# Designing a minibinder for an HxlR-type helix-turn-helix protein

A surface that mixes greasy and charged side chains asks two things of a binder at once. It has to shield the hydrophobic groups from water while leaving the nearby charges either solvated or paired. That was the problem posed by this site on an HxlR-type helix-turn-helix domain-containing protein from Bacteroidota, where helices, strands and a lysine-bearing loop came together.

The target sequence: MKNAKQFRSTCPLARGLDILGDKWTLLILRDIHAFGKTTYKELSQMPEKIATNTLADRLEKLTSIGLLTKTRSTKNKLVFHYHCTEKAEDLVPMIESFSKWSLKYLCEESEHADFEQVMEPVNQH

The starting design, an 85-residue minibinder: SDDDEPPSDRAKALVRELVEIAREDRDDNAKLRRRAEAALEEFLAEAEDEAEEIVYLNLPMAVYLYTKAGDADGLIAFLEDALSQ

Predicted starting complex, target first:
């Protein structure tokens, strides 16, 4: 697998897509940030049904490019805990805007209440 | 919740089996991967509780990543370290 530092161009949008432009990366960040998930098991339970090897590959990628930290549990050495770095947390406003656009144009009105519960915890301080 | 609870006795037995597989086939990564994946599949088919889920989600990832890297010694070290708790 190639290192994430291979970029197609100097365009910032294109570079962001080179890192984030697959079906799973933003969903993993959503689950860690918005749902407080930290483990491979918790992330494997996302409703979009990510394959186990795909999740393993993505977690390794996101760790290697500095979006996640990976620490080994002291209570169960079979378990790793993943957390967003500051670099990943800086993506949250973009993820929120993208989700609001999708809500407006790609979701049925009956689905809006379910999504709004998820969006509220992200920015409350 | 308690996602990082200690492994059950069943999970520990599987980890010991995986160490044995990795030691026996450390020089044949393809055979190592096949045997380790078969052991995981058999274990999961026989058990469904929370301890099984913990084993499934972490051990398949470790087997996959270490055998993808061709690093049988790394897999052995990881699994043995997990048993020392």
């Amino acid at each position: 697998m190639k290192n994430a530092k291979q970029f197609r161009s100097t365009c910032p949008l294109a570079r962001g897509l080179d890192i984030l432009g697959d079906k799973w990366t933003l969903l993993i960040l959503r689950d860690i940030h918005a749902f407080g998930k930290t483990t491979y098991k918790e992330l494997s339970q996302m409703p979009e049904k990510i394959a186990t090897n795909t999740l393993a590959d993505r977690l390794e990628k996101l760790t290697s490019i500095g979006l996640l930290t990976k620490t080994r549990s002291t209570k169960n050495k079979l378990v790793f805990h993943y957390h967003c770095t500051e670099k990943a947390e800086d993506l949250v406003p973009m993820i929120e805007s993208f989700s609001k656009w999708s809500l407006k144009y790609l979701c049925e009105e009956s689905e809006h209440a379910d999504f709004e519960q998820v969006m509220e915890p992200v920015n409350q301080h | 919740s308690d996602d990082d609870e200690p492994p059950s006795d069943r999970a520990k037995a599987l980890v010991r089996e995986l160490v044995e597989i990795a030691r026996e086939d450390r020089d044949d990564n393809a055979k190592l991967r096949r045997r380790a994946e078969a052991a995981l599949e058999e274990f999961l088919a026989e058990a469904e509780d929370e301890a099984e889920e913990i084993v499934y989600l972490n051990l398949p990832m470790a087997v996959y990543l270490y055998t993808k890297a061709g690093d049988a010694d790394g897999l052995i070290a990881f699994l043995e370290d997990a048993l020392s708790q």

Every structure and binding outcome here was a computational prediction, not a laboratory measurement.

In the starting complex, the binder's N-terminal loop lay against target Ser73, Asn76, Val79 and His81. Its third helix reached from target Leu78 and Tyr40 to a target helix carrying Asn53, Ala56, Asp57 and Glu60. Its fourth helix met target Arg72, Lys77, Leu78 and Phe80. A script chose the edits, and each mutant was built on and compared with the current lead, the best design up to that point.

1. The first mutant changed binder Asp4 to Leu, Met61 to Val and Asp81 to Asn. By the model's reckoning, it was a weaker binder than the starting design. Asp4 had hydrogen-bonded to target Ser73 and His81, Met61 had rested on target Tyr40 and Ala56, and Asp81 had formed salt bridges with target Arg72 and Lys77. The mutant could not be placed reliably. Lost polar pairing was a plausible cause, but no single edit could be blamed.

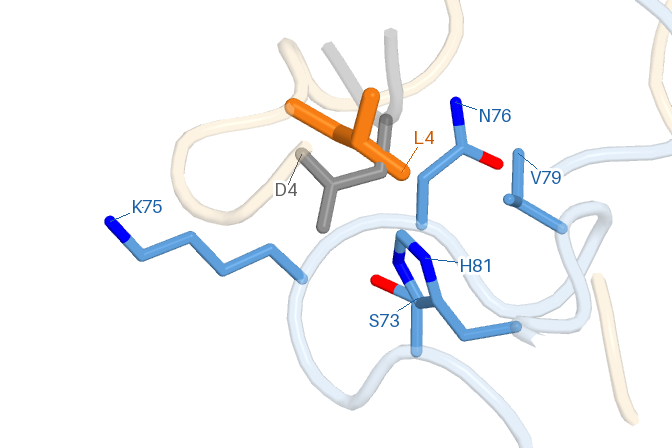
Binder Asp4 to Leu, with the old side chain in gray, the new one in orange, and target residues including Ser73, Val79 and His81 in blue. Throughout, dashed lines are the polar contacts of just the one model drawn; the text follows the consensus of the predictions, so the two can differ.

2. The edits were binder Ile54 to Val and Met61 to Gln. The predicted hold on the target was neither tighter nor looser. Gln61 kept methionine's contacts with target Tyr40 and Ala56, and its amide added a hydrogen bond to target Tyr82. Binder Val54 now touched target Lys41, and binder Val55 reached target Leu78. These additions brought no clear benefit, so the starting design remained the current lead.

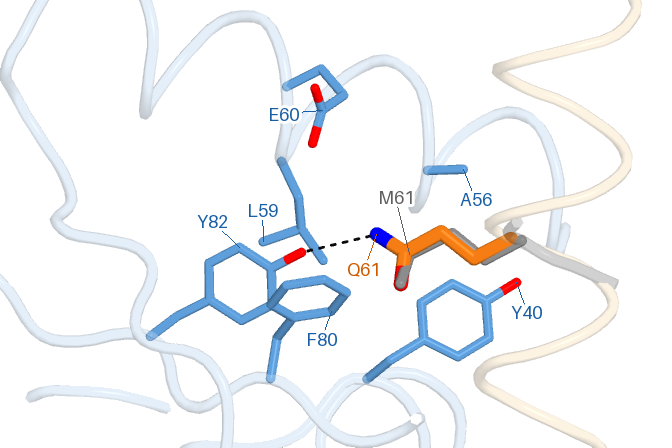
Binder Met61 to Gln, with target residues including Tyr40, Ala56 and Tyr82.

3. When binder Leu65 was changed to Lys, predicted binding went down sharply. From the third helix, leucine had leaned on target Ala56 and Glu60. Lysine might seem a natural partner for that glutamate, but the model found no convincing arrangement of the complex. The likely explanation was that this spot needed nonpolar packing, and that stripping water from a charged amine cost too much.

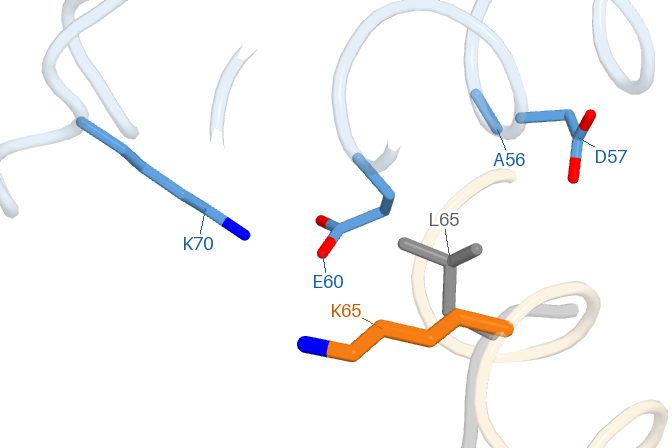
Binder Leu65 to Lys, beside target Ala56, Asp57, Glu60 and Lys70.

4. Binder Met61 to Tyr gave, in the model's estimate, as good a binder as the current lead. The ring kept the contacts with target Tyr40 and Ala56 and extended to target Lys70 and Phe80, with hydrogen bonds to target Glu60, Lys70 and Tyr82. Elsewhere, binder Asp4 lost its packing against target Ser73. A busier interface did not translate into a predicted gain, and the edit was dropped.

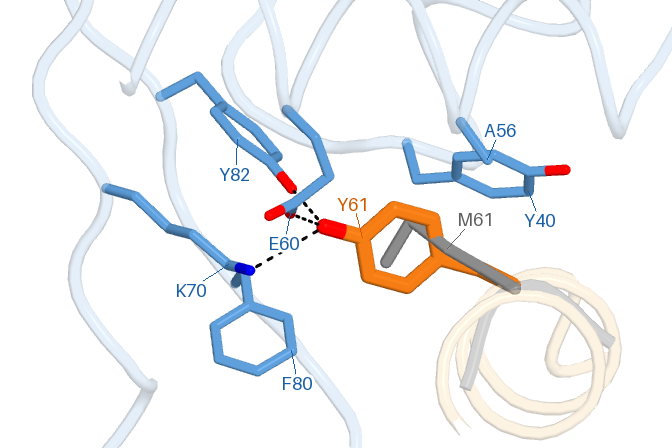
Binder Met61 to Tyr, among target Tyr40, Ala56, Glu60, Lys70, Phe80 and Tyr82.

5. The edit was binder Glu50 to Gln, and the computed hold was essentially unchanged. Neither side chain made a lasting contact with the target from this third-helix position. Removing the charge apparently had little to disturb in this design, and glutamate stayed.

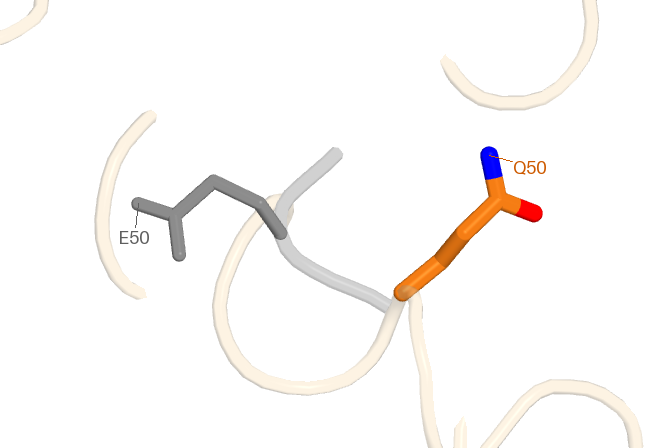
Binder Glu50 to Gln, with the old binder overlaid on the new pose and no target residue near enough to draw.

6. With binder Asp81 changed to Phe, expected binding went down. This fourth-helix carboxylate had paired with target Arg72 and Lys77, salt bridges that a phenyl ring cannot make. The mutant had no dependable pose to inspect. Together with the first mutant, which also neutralized this position, it suggested that this basic patch favored an acidic partner.

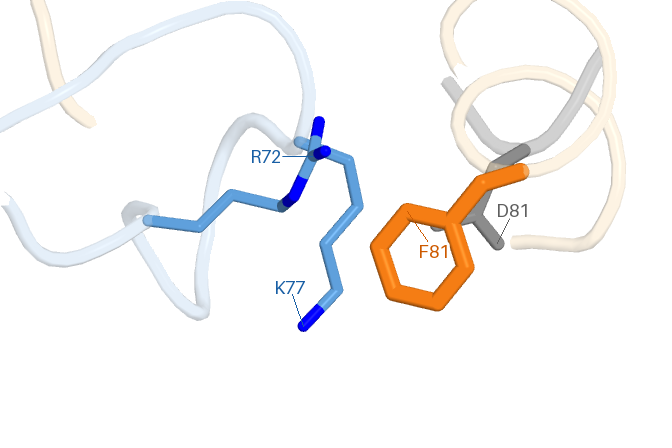
Binder Asp81 to Phe, next to target Arg72 and Lys77.

7. Binder Pro7 to Leu made a stronger binder than the current lead, as the model judged it. In the N-terminal loop, proline had touched only target Asn76. Leucine kept that contact and also reached target Leu78, plausibly covering more of its hydrophobic surface. Binder Glu53 gained a salt bridge to target Lys41, while binder Asp81 lost its packing against target Lys77. This mutant became the current lead.

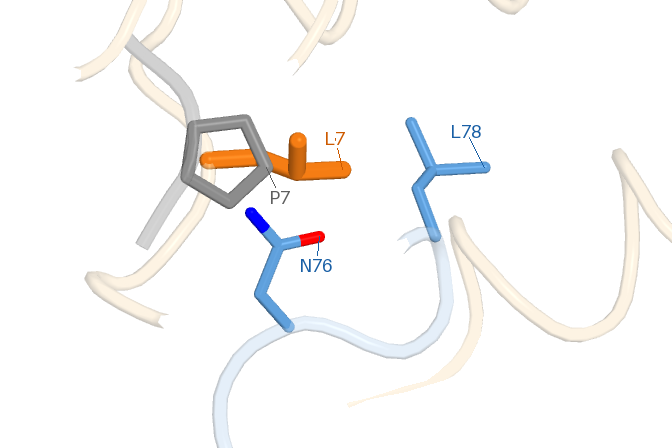
Binder Pro7 to Leu, alongside target Asn76 and Leu78.

8. The edits were binder Asp4 to Gln and Phe78 to Glu. The modelled hold was much looser. Gln4 still touched target Val79 but lost the hydrogen bonds to target Ser73 and His81. Binder Phe78 had nestled against target Arg72, Leu78 and Phe80, with a backbone hydrogen bond to that arginine. Glutamate offered only a salt bridge to it, probably a poor trade for the ring, though the edits were not tested separately.

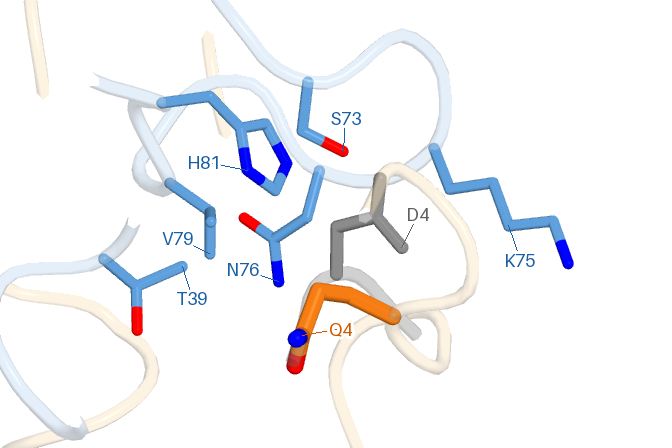
Binder Asp4 to Gln, with target residues including Ser73, Val79 and His81.

9. When binder Ile54 to Val and Met61 to Gln were applied to the lead carrying Leu7, predicted binding stayed flat. Gln61 again hydrogen-bonded to target Tyr82, but the shorter Val54 only grazed target Lys41, where isoleucine had made firm contact. Binder Glu53 lost its salt bridge to that lysine, and binder Asp4 shifted its packing from target Val79 to Lys75. Gains and losses may have cancelled, and the pair was set aside.

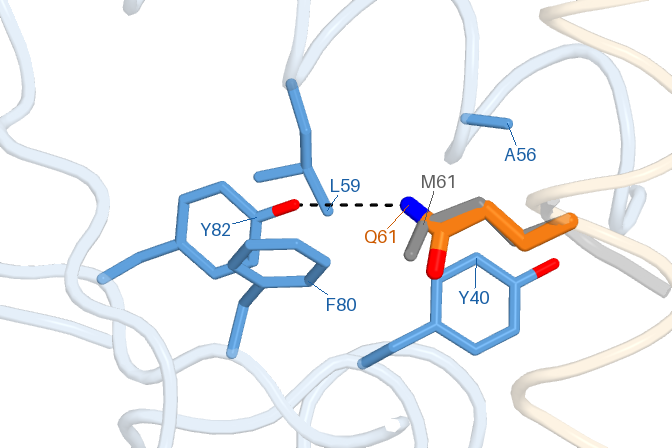
Binder Met61 to Gln, near target Tyr40, Ala56, Leu59, Phe80 and Tyr82.

10. This mutant combined binder Asp3 to Glu, Met61 to Gln and Ala62 to His. The model rated it a stronger binder than the current lead. Asp3 had sat near the like charge of target Glu42. The longer Glu3 hydrogen-bonded to target Thr39, lay against target Thr39, Lys41 and Val79, and made a backbone hydrogen bond to target Asn76. Where Ala62 had made no stable contact, histidine hydrogen-bonded to the backbone of target Leu78 and met target Phe80. Gln61 touched only target Tyr40, and some contacts elsewhere lapsed, including binder Glu53's salt bridge. Glu3 and His62 looked the likeliest contributors, but neither was isolated. All three edits were carried forward.

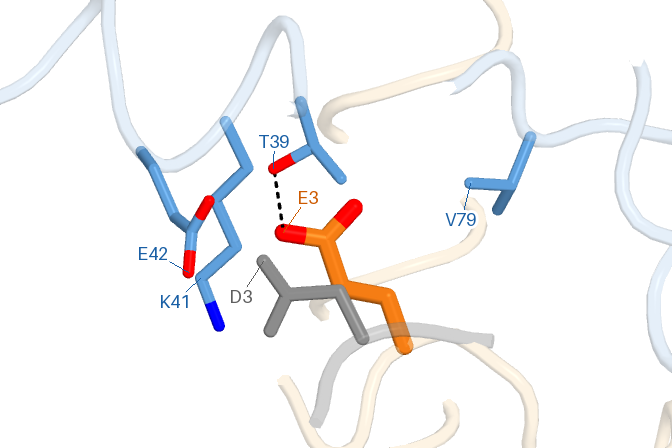
Binder Asp3 to Glu, beside target Thr39, Lys41, Glu42 and Val79.

11. The edit was binder Tyr64 to His, and the predicted hold became far looser. On the third helix, tyrosine had spanned target Asn53, Ala56 and Asp57 and hydrogen-bonded to the aspartate. Histidine kept that bond but no longer reached target Ala56, which binder Gln61 touched instead. The smaller ring may have covered the target helix less well, although so modest a change hardly explained the size of the drop.

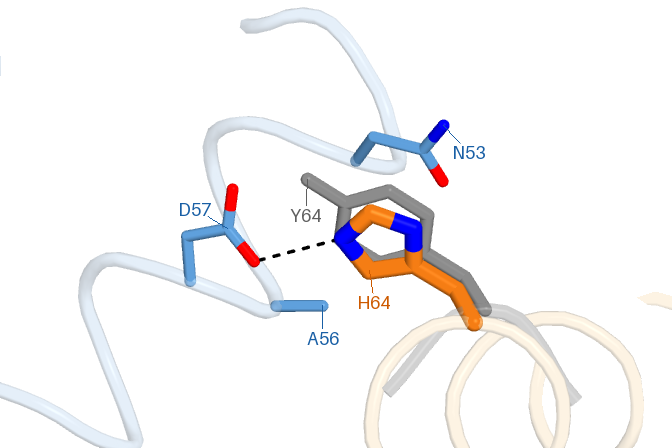
Binder Tyr64 to His, facing target Asn53, Ala56 and Asp57.

12. With binder Glu42 to Arg, Ile54 to Val and Tyr64 to His applied together, computed binding went down. Position 42, on the binder's second helix, had no persistent target contact before or after. Val54 merely brushed target Lys41, and His64 again left target Ala56 to binder Gln61. The contacts did not show why the loss was milder than with His64 alone.

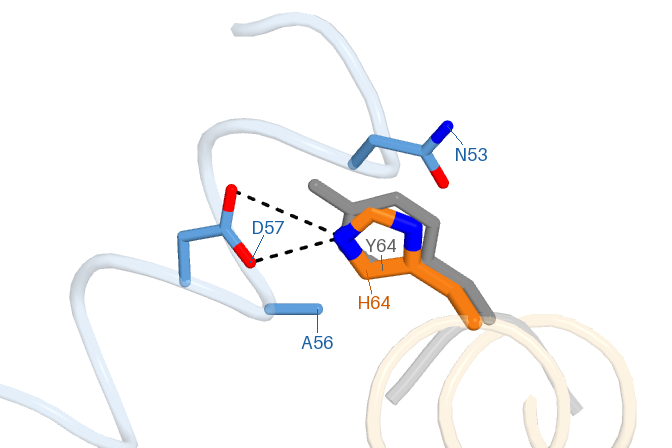
Binder Tyr64 to His in the triple mutant, with target Asn53, Ala56 and Asp57.

13. Binder Tyr64 to His with Gln85 to Asp was, by the model's account, a far weaker binder than the current lead. His64 had no stable contact with the target, and the binder's C-terminal residue only skimmed the target loop in either form. The third helix appeared to shift: binder Tyr56, Leu57 and Asn58 found new partners, while binder Glu50 lost a salt bridge that it made with target Lys41 in the current lead. Binder Gln61 also left target Tyr40.

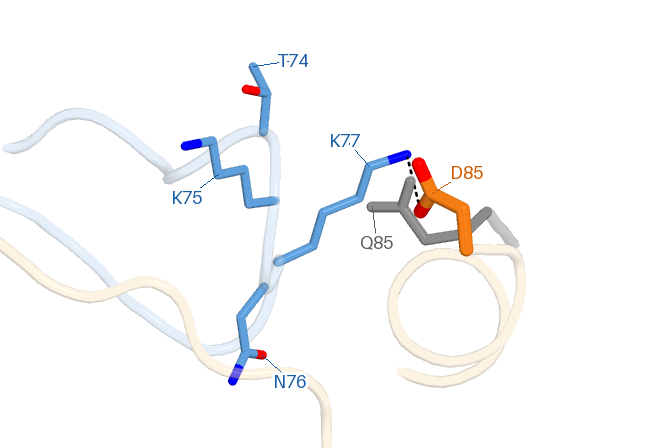
Binder Gln85 to Asp, near target Thr74, Lys75, Asn76 and Lys77.

14. The edits were binder Glu20 to Gln and Tyr64 to His. The expected hold was much looser. Position 20, on the binder's first helix, engaged the target in neither form. His64 lost tyrosine's contacts with target Asn53, Ala56 and Asp57, although binder Gln61 picked up the alanine. Given its effect alone, the histidine was the likelier cause.

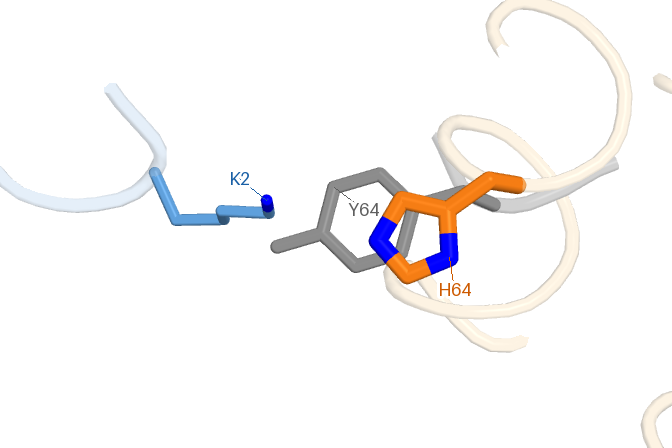
Binder Tyr64 to His, with the old binder overlaid on the new pose and target Lys2 drawn.

15. When binder Leu79 was changed to Lys, modelled binding fell steeply. This fourth-helix leucine had only glancing contact with target Leu78, yet without it the model could not settle on a bound position. Direct contacts explained little. Leucine may have supported the binder's own fold, or lysine may have brought charge too close to the hydrophobic patch.

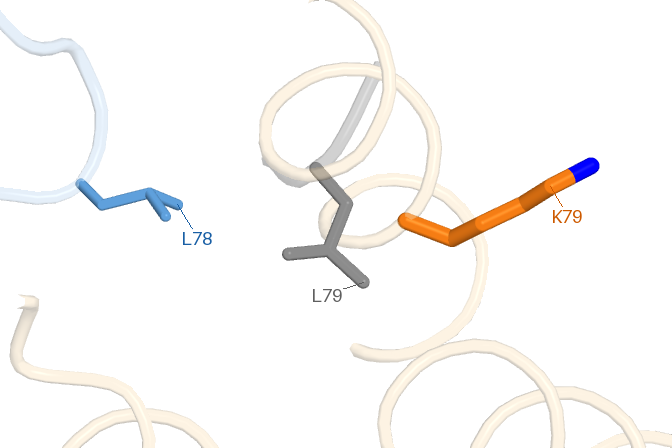
Binder Leu79 to Lys, beside target Leu78.

16. This mutant paired binder Pro60 to Gln with Tyr64 to His. By the model's reckoning, it bound more strongly than the current lead. Proline had made no steady contact, whereas Gln60 hydrogen-bonded to target Tyr40 and Asn53. His64 touched target Asn53 and kept the bond to target Asp57. Binder Leu57 gained packing against target Tyr40, binder Gln61 bonded to target Tyr82, and binder Lys68 settled against target Asp57. Since His64 alone had hurt the same lead, the recovery pointed to Gln60, whose amide added polar contacts and whose backbone may have suited the helix better than proline's. Both edits were kept.

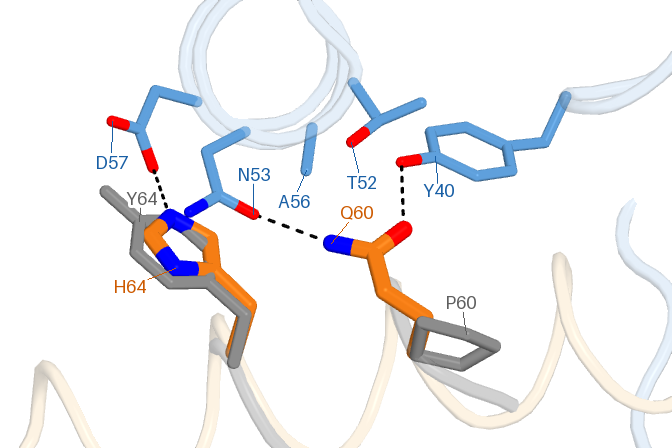
Binder Pro60 to Gln and Tyr64 to His, with target Tyr40, Thr52, Asn53, Ala56 and Asp57.

17. The edit was binder Ile54 to Val, and the predicted hold was neither tighter nor looser. Valine rested against target Lys41 as isoleucine had, and binder Asn58 gained a contact with target Val79. Either branched side chain seemed adequate here, and the current lead kept isoleucine.

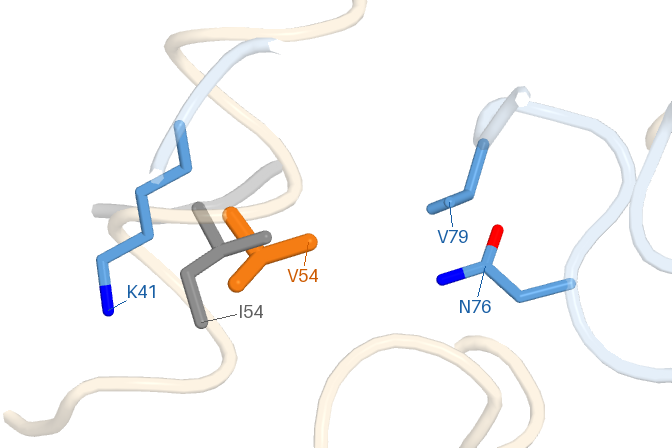
Binder Ile54 to Val, near target Lys41, Asn76 and Val79.

The best design overall was mutant 16, which carried Asp3 to Glu, Pro7 to Leu, Pro60 to Gln, Met61 to Gln, Ala62 to His and Tyr64 to His. It was predicted to bind far better than the starting design, and its interface was modelled with confidence.

Its sequence: SDEDEPLSDRAKALVRELVEIAREDRDDNAKLRRRAEAALEEFLAEAEDEAEEIVYLNLQQHVHLYTKAGDADGLIAFLEDALSQ

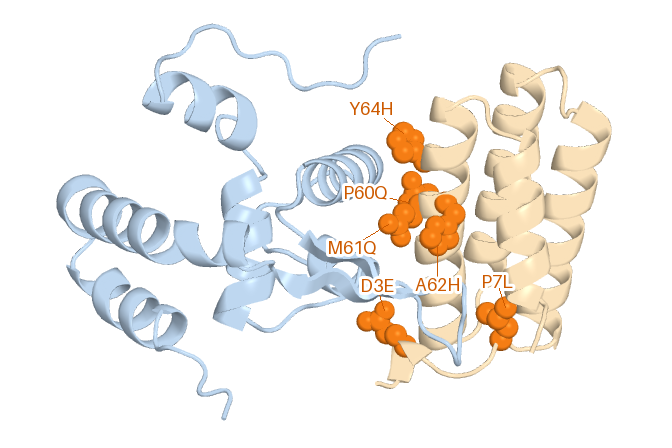
The whole final complex, with the target in pale blue, the binder in pale orange and the side chains that differ from the start as orange spheres.

For this target, the predictions favored hydrophobic cover over target Leu78 and Phe80, supplied between them by binder Leu7, Leu59, Phe78 and Ala82, and a nonpolar Leu65 against target Ala56. Around that packing they favored matched charges: binder Asp81 facing target Arg72 and Lys77, along with the unedited Lys68 facing target Asp57. The preferred design also had polar side chains positioned for hydrogen bonds. Binder Glu3 reached target Thr39, Asp4 reached target Ser73 and His81, Gln60 bridged target Tyr40 and Asn53, and His62 met the backbone of target Leu78.

Binder position 54 tolerated isoleucine or valine, and position 61 accepted methionine, glutamine or tyrosine. The predictions argued against putting charge at binder positions 65, 79 and probably 78, and against removing the acid at 81. At binder position 64 they favored a ring able to hydrogen-bond to target Asp57, with histidine standing in for tyrosine only when Gln60 came with it.